The target is a sialic acid O-acetyltransferase from the FCB group of bacteria.

Target sequence: MKQLIIIGARGWGREVYASFKETEDVKSGKITIKGFLDSKADAFENLRGKYPPILCSPEDYEIQSDDIFFVAMGDPKWRKHYAEMFELKGAHFYTYISPDAFVNQTALIGEGSYVARWCAVSDNVKLGKHTLVHPYTCIGHDAEVHDYGTLLTGVFMGGGAIVGEESQMSPKSMIIPHKKIGRNVMVGAGSVVIRNVKDDTSVHGNPAKKIEM

Starting binder sequence: DDDDDDDSEEAMKLYKLMQKAMDKLQDYIQENKKKLSPEEVGSYYKELDEVMDSFSMEALIEFMESL

A model of the two together, with the target as the first chain:
Amino acid sequence: MKQLIIIGARGWGREVYASFKETEDVKSGKITIKGFLDSKADAFENLRGKYPPILCSPEDYEIQSDDIFFVAMGDPKWRKHYAEMFELKGAHFYTYISPDAFVNQTALIGEGSYVARWCAVSDNVKLGKHTLVHPYTCIGHDAEVHDYGTLLTGVFMGGGAIVGEESQMSPKSMIIPHKKIGRNVMVGAGSVVIRNVKDDTSVHGNPAKKIEM
Amino acid sequence: DDDDDDDSEEAMKLYKLMQKAMDKLQDYIQENKKKLSPEEVGSYYKELDEVMDSFSMEALIEFMESL
Repeated sequence: MKQLIIIGARGWGREVYASFKETEDVKSGKITIKGFLDSKADAFENLRGKYPPILCSPEDYEIQSDDIFFVAMGDPKWRKHYAEMFELKGAHFYTYISPDAFVNQTALIGEGSYVARWCAVSDNVKLGKHTLVHPYTCIGHDAEVHDYGTLLTGVFMGGGAIVGEESQMSPKSMIIPHKKIGRNVMVGAGSVVIRNVKDDTSVHGNPAKKIEM
Repeated sequence: DDDDDDDSEEAMKLYKLMQKAMDKLQDYIQENKKKLSPEEVGSYYKELDEVMDSFSMEALIEFMESL
């Protein structure tokens, strides 16, 4: 029996818990949710929900043989930080696909990734490890989301489009077919990407254009 | 890197239609989520994906009218 530990006990970590507790893995007893890791021991104070305990900070946790992890950090840089920390310790990660999502059987979904409800992951799509796909997001045929890529609510990726490592597409943004967003890119909410976007760039608008930080 | 034609009046109309088609389908799914199976949601998104890949204003309009 696997013991699932959620890394991060903030708002999204609690949403992740809500999703995981309703899975067949948890309901059947194949997986038990052991708790959270967070440096803020009182993260649940004054909340109405009931949650498994915060065990300790991620830095202090000693991995046990039946442990499986999920990195519940919305920010791709923090998600990468903790994912790599635990990978070096030999951790394995839980991959979540909502029962309300459509995922084509040809899609490849990397370890530790999260595909939310009412999403579609089309034919020949590749999602890297620890990717995050929020509700109502469509990933068109042959598209790629590289490691730690983050697609927020209502994103559309056209066929053959690429979202590079650690990049984020904000709510209701889209990229037209066959265009590439490089590494560490931020696409602003409601934006329409019609051209390739270079690494380390922020863009916004329709059409999306570079904005100075 | 030849981007000048991407800003033409015709291209801009196309990109606005793409955004509208995406928005309309997402609204339709949200309004009908209790009635739609994952397979039905997937089928709608597959159609949108194909229509987007056609770069056809007529196909986008027809898709939106079908909702």

Every complex described here is a computer model, so structures and binding outcomes alike are predictions, not measurements.

What happens with E39Y+Y45V in the binder? E39 only grazes target F102, while Y45 rests on target A120 and C138 and hydrogen-bonds to the backbone of Y136.

The variant is predicted to be neutral, so the starting design remains the current lead. Y39 stays peripheral, and V45 keeps the packing without the hydrogen bond, suggesting that nonpolar contact matters more there.

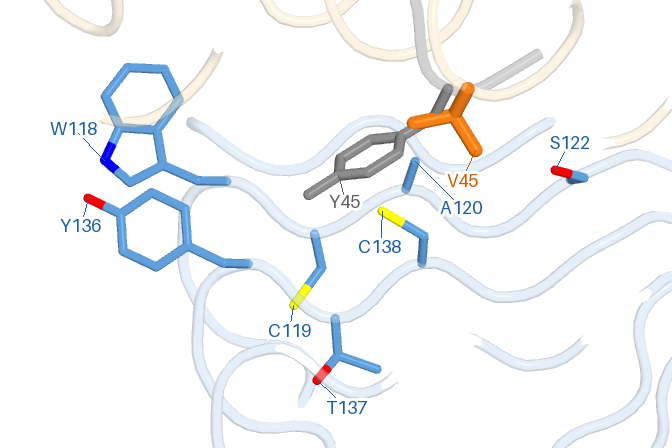
Y45V near target A120, Y136 and C138, with the old side chain gray, the new one orange and target residues blue. The close-ups each come from a single predicted structure, whose polar contacts are dashed; the description keeps to bonds found in a majority of the models.

How does D7L+V41I fare? Binder D7, in a loop, forms salt bridges with target R195 and K209, and V41 lies against target W118.

The calculation favors this variant, which becomes the current lead. L7 packs against target I194 and P207, and I41 stays on W118. Covering nonpolar surface may be worth more than exposed salt bridges, though either change could be responsible.

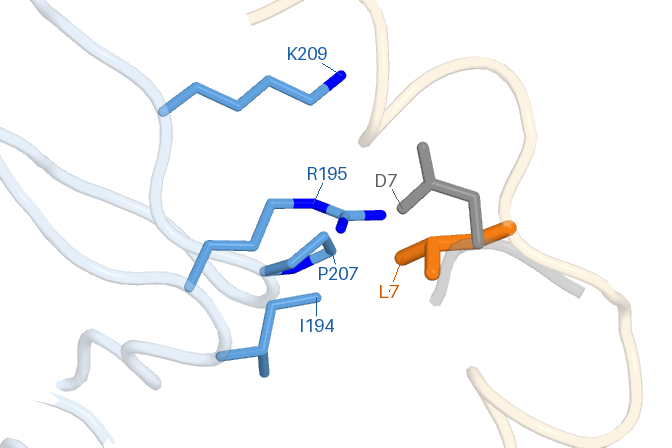
D7L among target I194, R195, P207 and K209.

What does M22F+D49E do? Binder M22 lies across target F156, K172 and M174. D49 sits against target G140 and H141, hydrogen-bonding to the backbones of H141 and G159.

It is predicted to be deleterious. F22 shifts toward target G154 and V155, keeping F156, while E49 gains a hydrogen bond to S122 but loses the one to G159. Binder M52 also loses target M174, so the larger side chains may disturb their neighbors.

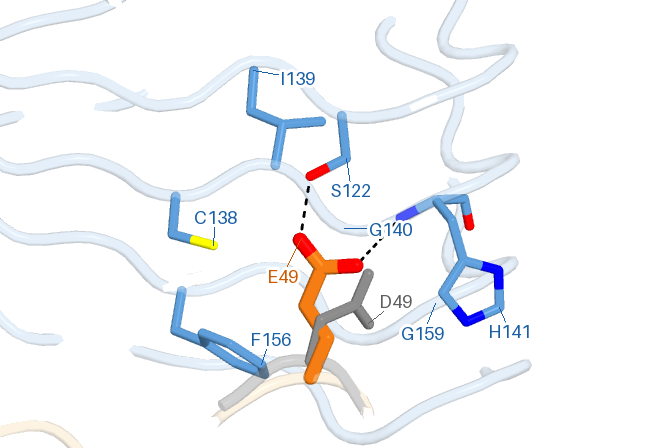
D49E with target S122, G140, H141 and G159.

What about L7I+M22L+Q26E+E39F? Binder L7 covers target I194 and P207, M22 spans F156, K172 and M174, and E39 skims F102. Q26 hydrogen-bonds to target K172 and the backbones of Y136 and G154.

The calculation strongly disfavors it. I7 trades P207 for R195, L22 retains only F156, and F39 remains peripheral. E26 forms a salt bridge with K172 but loses the backbone bonds. Glutamate cannot donate hydrogen bonds as glutamine does, and its charge may suit this spot poorly.

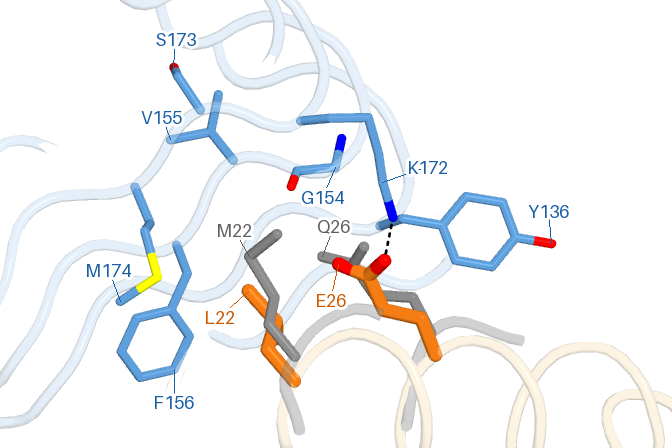
Q26E and M22L beside target Y136, G154, F156, K172 and M174.

Does D3S+Y15H+Q30A+K33R alter the prediction? Binder D3 pairs with target R195, Y15 covers I176 and I194, and Q30 leans on Y136. K33 touches target W118 and hydrogen-bonds to Y136.

The net effect is predicted to be neutral. S3 keeps a backbone hydrogen bond to R195, H15 keeps I194, A30 still meets Y136, and R33 still meets W118. The lost salt bridge and hydrogen bond to Y136 appear dispensable.

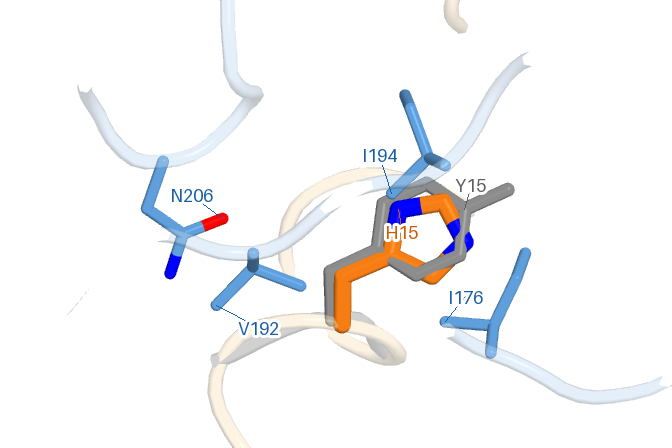
Y15H near target I176 and I194.

How does Q26H+K33I compare with the current lead? Binder Q26 bonds to target Y136, G154 and K172, while K33 contacts W118 and Y136.

The calculation has no clear preference. H26 preserves hydrogen bonds to K172 and the Y136 backbone, and I33 stays on W118. Histidine seems able to stand in for glutamine, and position 33 apparently needs no charge.

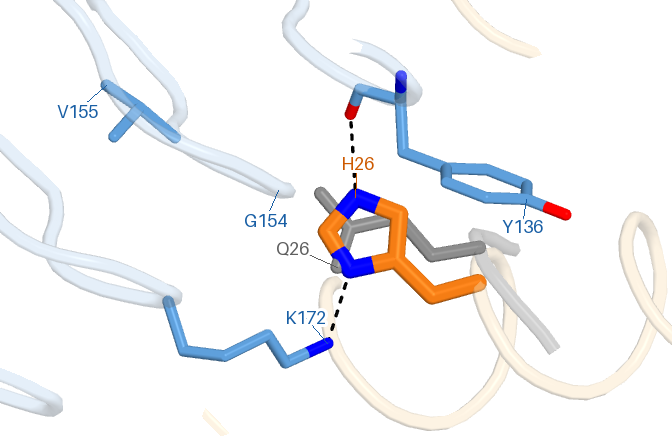
Q26H with target Y136, G154 and K172.

What follows from K16Y+M18F? Binder K16 only brushes target N206, and M18 packs against target M174.

This pair is disfavored by the calculation. Y16 gains nothing, while F18 touches target F156 as well as M174. Hydrogen bonds from binder K33 and D53 disappear elsewhere, but the contacts offer no clear explanation.

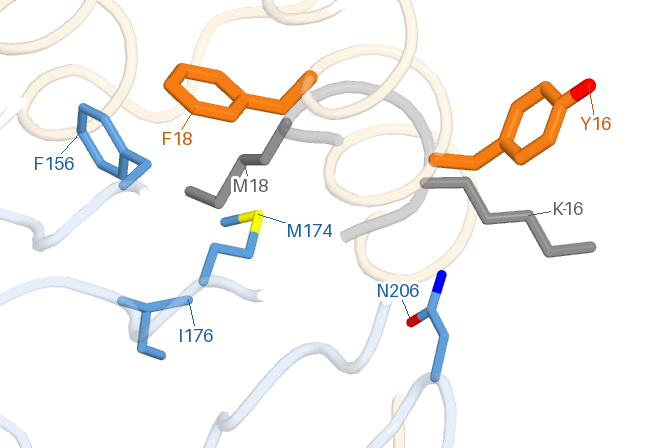
M18F and K16Y near target F156, M174 and N206.

What is the effect of D4T+D5E+Y15F+Y45F? Binder D4 and D5 form salt bridges with target R195 and K209, respectively. Y15 covers target I176 and I194, and Y45 covers A120 and C138 while bonding to the Y136 backbone.

A neutral result is predicted. T4 and E5 hardly reach the target, while both phenylalanines keep the tyrosines' packing. Neither those salt bridges nor the hydroxyl groups seem essential.

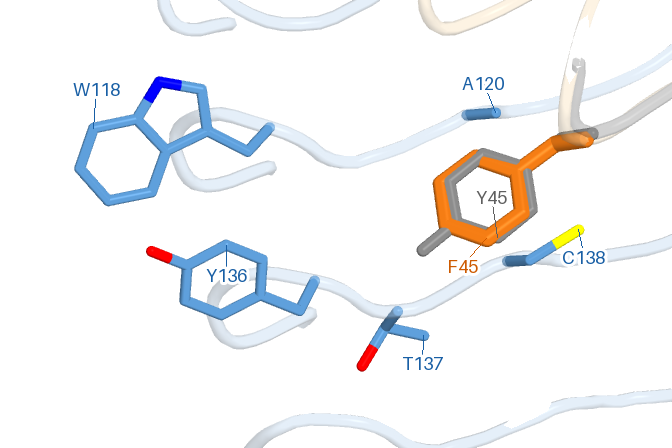
Y45F beside target A120, Y136 and C138.

Where does Y15F+D23N+I41V+Y45F land? The binder's tyrosines sit on the same target patches, D23 forms a salt bridge with target K172, and I41 rests on W118.

It is also predicted to be neutral. The rings keep their packing, N23 hydrogen-bonds to K172, and V41 nearly loses W118. That valine is tolerated hints that D7L drove the earlier gain, although the accompanying changes blur the comparison.

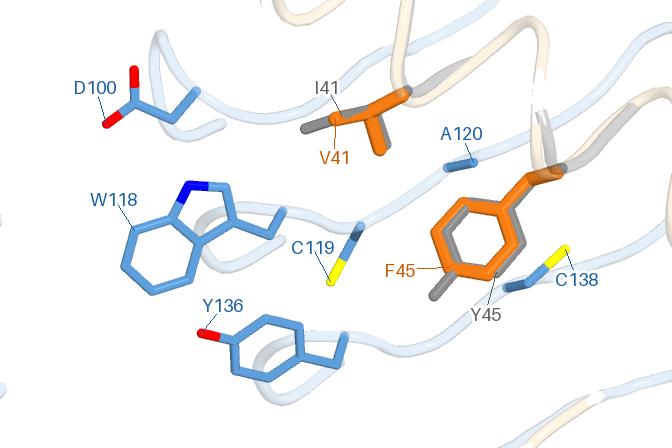
Y45F and I41V near target W118, A120 and C138.

What would D4E+M52R do? Binder D4 contacts target R195 and K209, and M52 packs against target F156 and M174.

The variant is predicted to be severely deleterious, and the model cannot place it reliably on the target. Since position 4 has tolerated threonine, the likelier cause is the charged arginine entering a nonpolar contact.

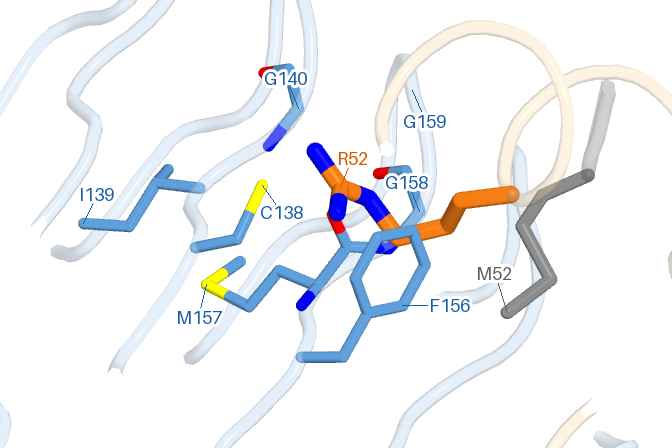
M52R near target F156 and M157, with the variant overlaid on the earlier design's pose.

How does Q19E+E39K+I41Y+D53S perform? Binder Q19 packs on target V192 and hydrogen-bonds to N206 and the G190 backbone. E39 grazes target F102, I41 meets W118, and D53 bonds to H141 and H178.

The calculation disfavors it. E19 keeps only N206, S53 loses its hydrogen bonds, and K39 stays marginal. Y41 retains W118 and adds bonds to the backbones of target D100 and A101. These may not offset the losses, including a G190 bond that probably needs glutamine's amide.

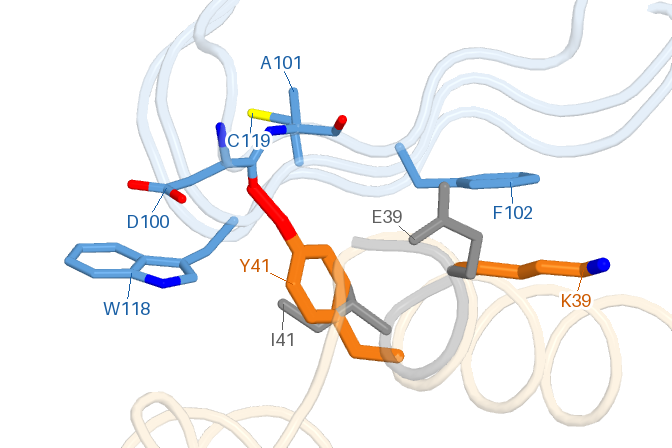
I41Y and E39K near target D100, A101, F102 and W118.

And L7I+Y15E+E39Q+Y45F? Binder L7 lies on target I194 and P207, Y15 on I176 and I194, and Y45 on A120 and C138, while E39 skims F102.

This combination is predicted to be deleterious. I7 and F45 preserve their packing and Q39 stays peripheral, but E15 loses I176. Histidine lost that contact in a neutral variant, so a negative charge beside nonpolar residues is the more plausible problem. L7I may also contribute.

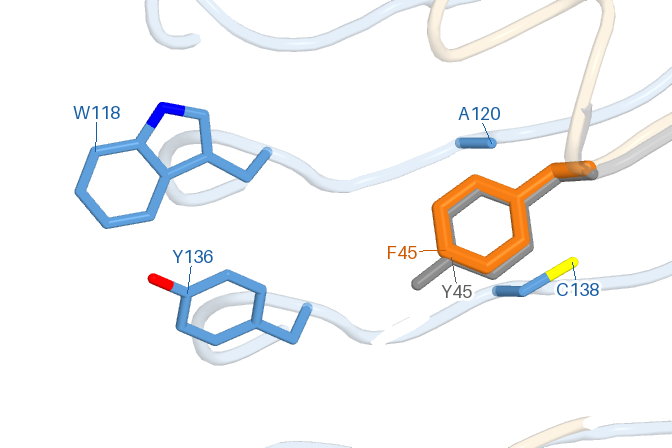
Y45F with target W118, A120, Y136 and C138.

What comes of Q26V+Q30A+Y45F+D49Q? Binder Q26 bonds to target Y136, G154 and K172, Q30 leans on Y136, and Y45 covers A120 and C138. D49 bonds to the backbones of target H141 and G159.

The variant is predicted to be beneficial and becomes the current lead, carrying these changes alongside D7L+V41I. V26 and A30 pack against Y136, and F45 keeps its patch. Q49 lies against target C138, G140 and F156, bonding to the backbones of M157 and G159. Binder M22 shifts toward target G154, and D23 loses its salt bridge.

Because Q30A and Y45F have appeared in neutral variants, V26 and Q49 are the likelier contributors, though neither is isolated. An uncharged amide may suit this backbone-lined spot better than an acid.

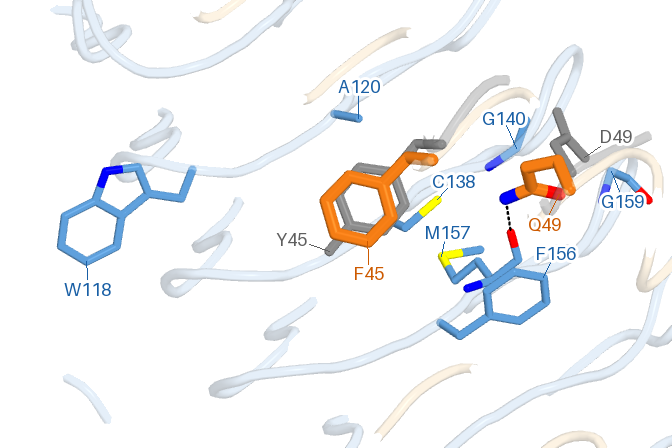
D49Q and Y45F among target A120, C138, G140, F156, M157 and G159.

Does K20Q+D53E matter? Binder K20 has no lasting contact with the target, and in the current lead D53 only brushes target P177.

The calculation is indifferent to it. Q20 remains unengaged, while the longer E53 reaches P177 and hydrogen-bonds to target H141. Such a bond, probably exposed to water, may add little.

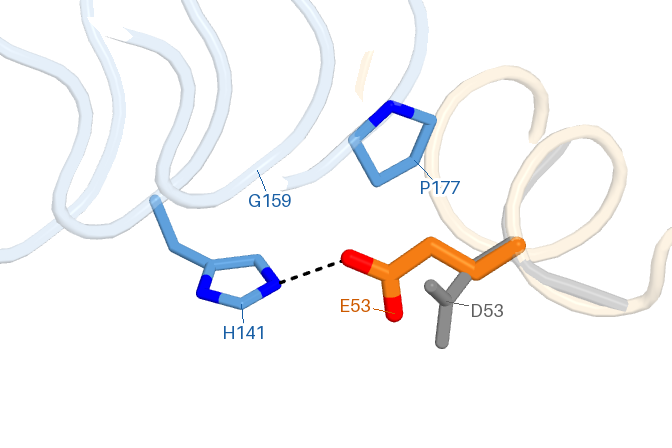
D53E near target H141, G159 and P177.

What is expected of D4Y+I29A+Q49Y+D53L? Binder D4 touches target K209, I29 packs on Y136, and D53 grazes P177. Q49 nestles against target C138, G140 and F156, bonding to the backbones of M157 and G159.

It is heavily disfavored by the calculation, with no trustworthy bound arrangement. Tyrosine may be too bulky for the space Q49 fills, and alanine probably leaves Y136 less covered, but the effects cannot be separated.

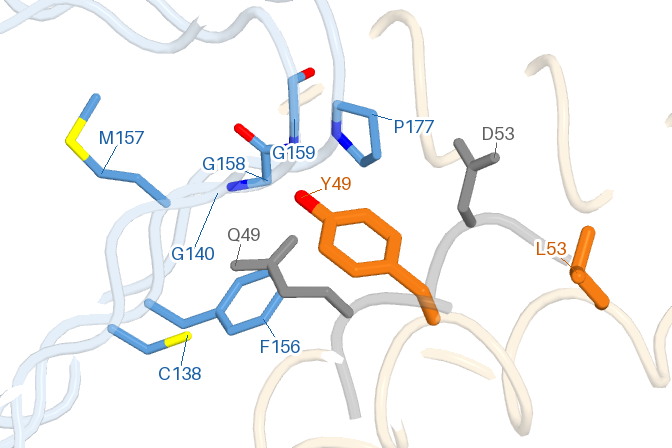
Q49Y and D53L near target F156, M157, G159 and P177, with the variant overlaid on the earlier design's pose.

What does Y15F+D53E bring? Binder Y15 covers target I176 and I194, and D53 lightly touches P177.

The pair is predicted to be neutral. F15 keeps I194, and E53 again reaches P177 and bonds to H141. Both positions seem to accept conservative replacements.

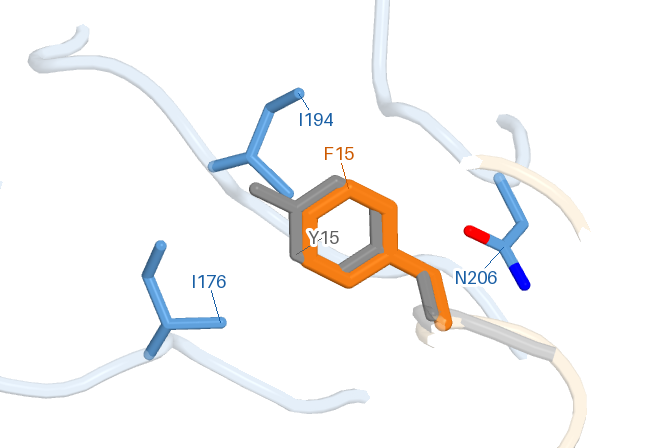
Y15F beside target I176, I194 and N206.

The best design overall carries D7L+Q26V+Q30A+V41I+Y45F+D49Q. The calculation favors it over the start and models its interface with confidence.

Final binder sequence: DDDDDDLSEEAMKLYKLMQKAMDKLVDYIAENKKKLSPEEIGSYFKELQEVMDSFSMEALIEFMESL

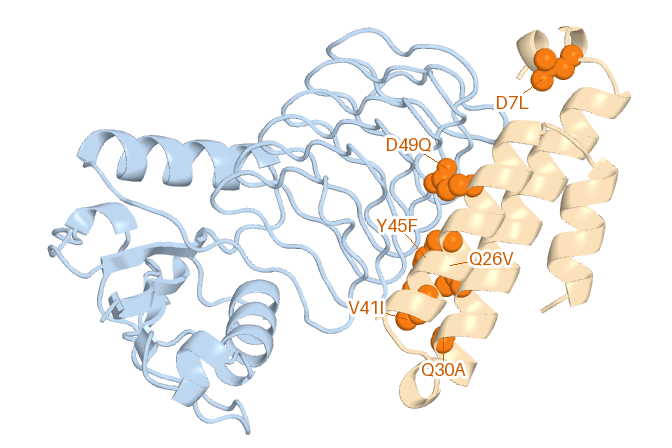
The whole final complex, with the target pale blue, the binder pale orange and side chains that differ from the start as orange spheres.

The predictions favor a binder that covers this target's loops with largely nonpolar side chains. Binder L7 and a ring at position 15 cover target P207, I194 and I176, and F55 covers I176 and P177. Binder M22, L48 and M52 surround target F156. Binder V26, I29 and A30 meet target Y136, I41 meets W118, and a nonpolar residue at 45 meets A120 and C138.

The preferred polar contacts come from uncharged amides reaching the target backbone: binder Q19 to G190, and Q49 to M157 and G159. Salt bridges from the binder's acidic N-terminus appear expendable, and position 39 contributes little.

Although the changes are tested only in combination, the predictions argue against glutamate at binder positions 15, 19, 26 and 49, arginine at 52, replacing M22, and bulky rings at 18 or 49.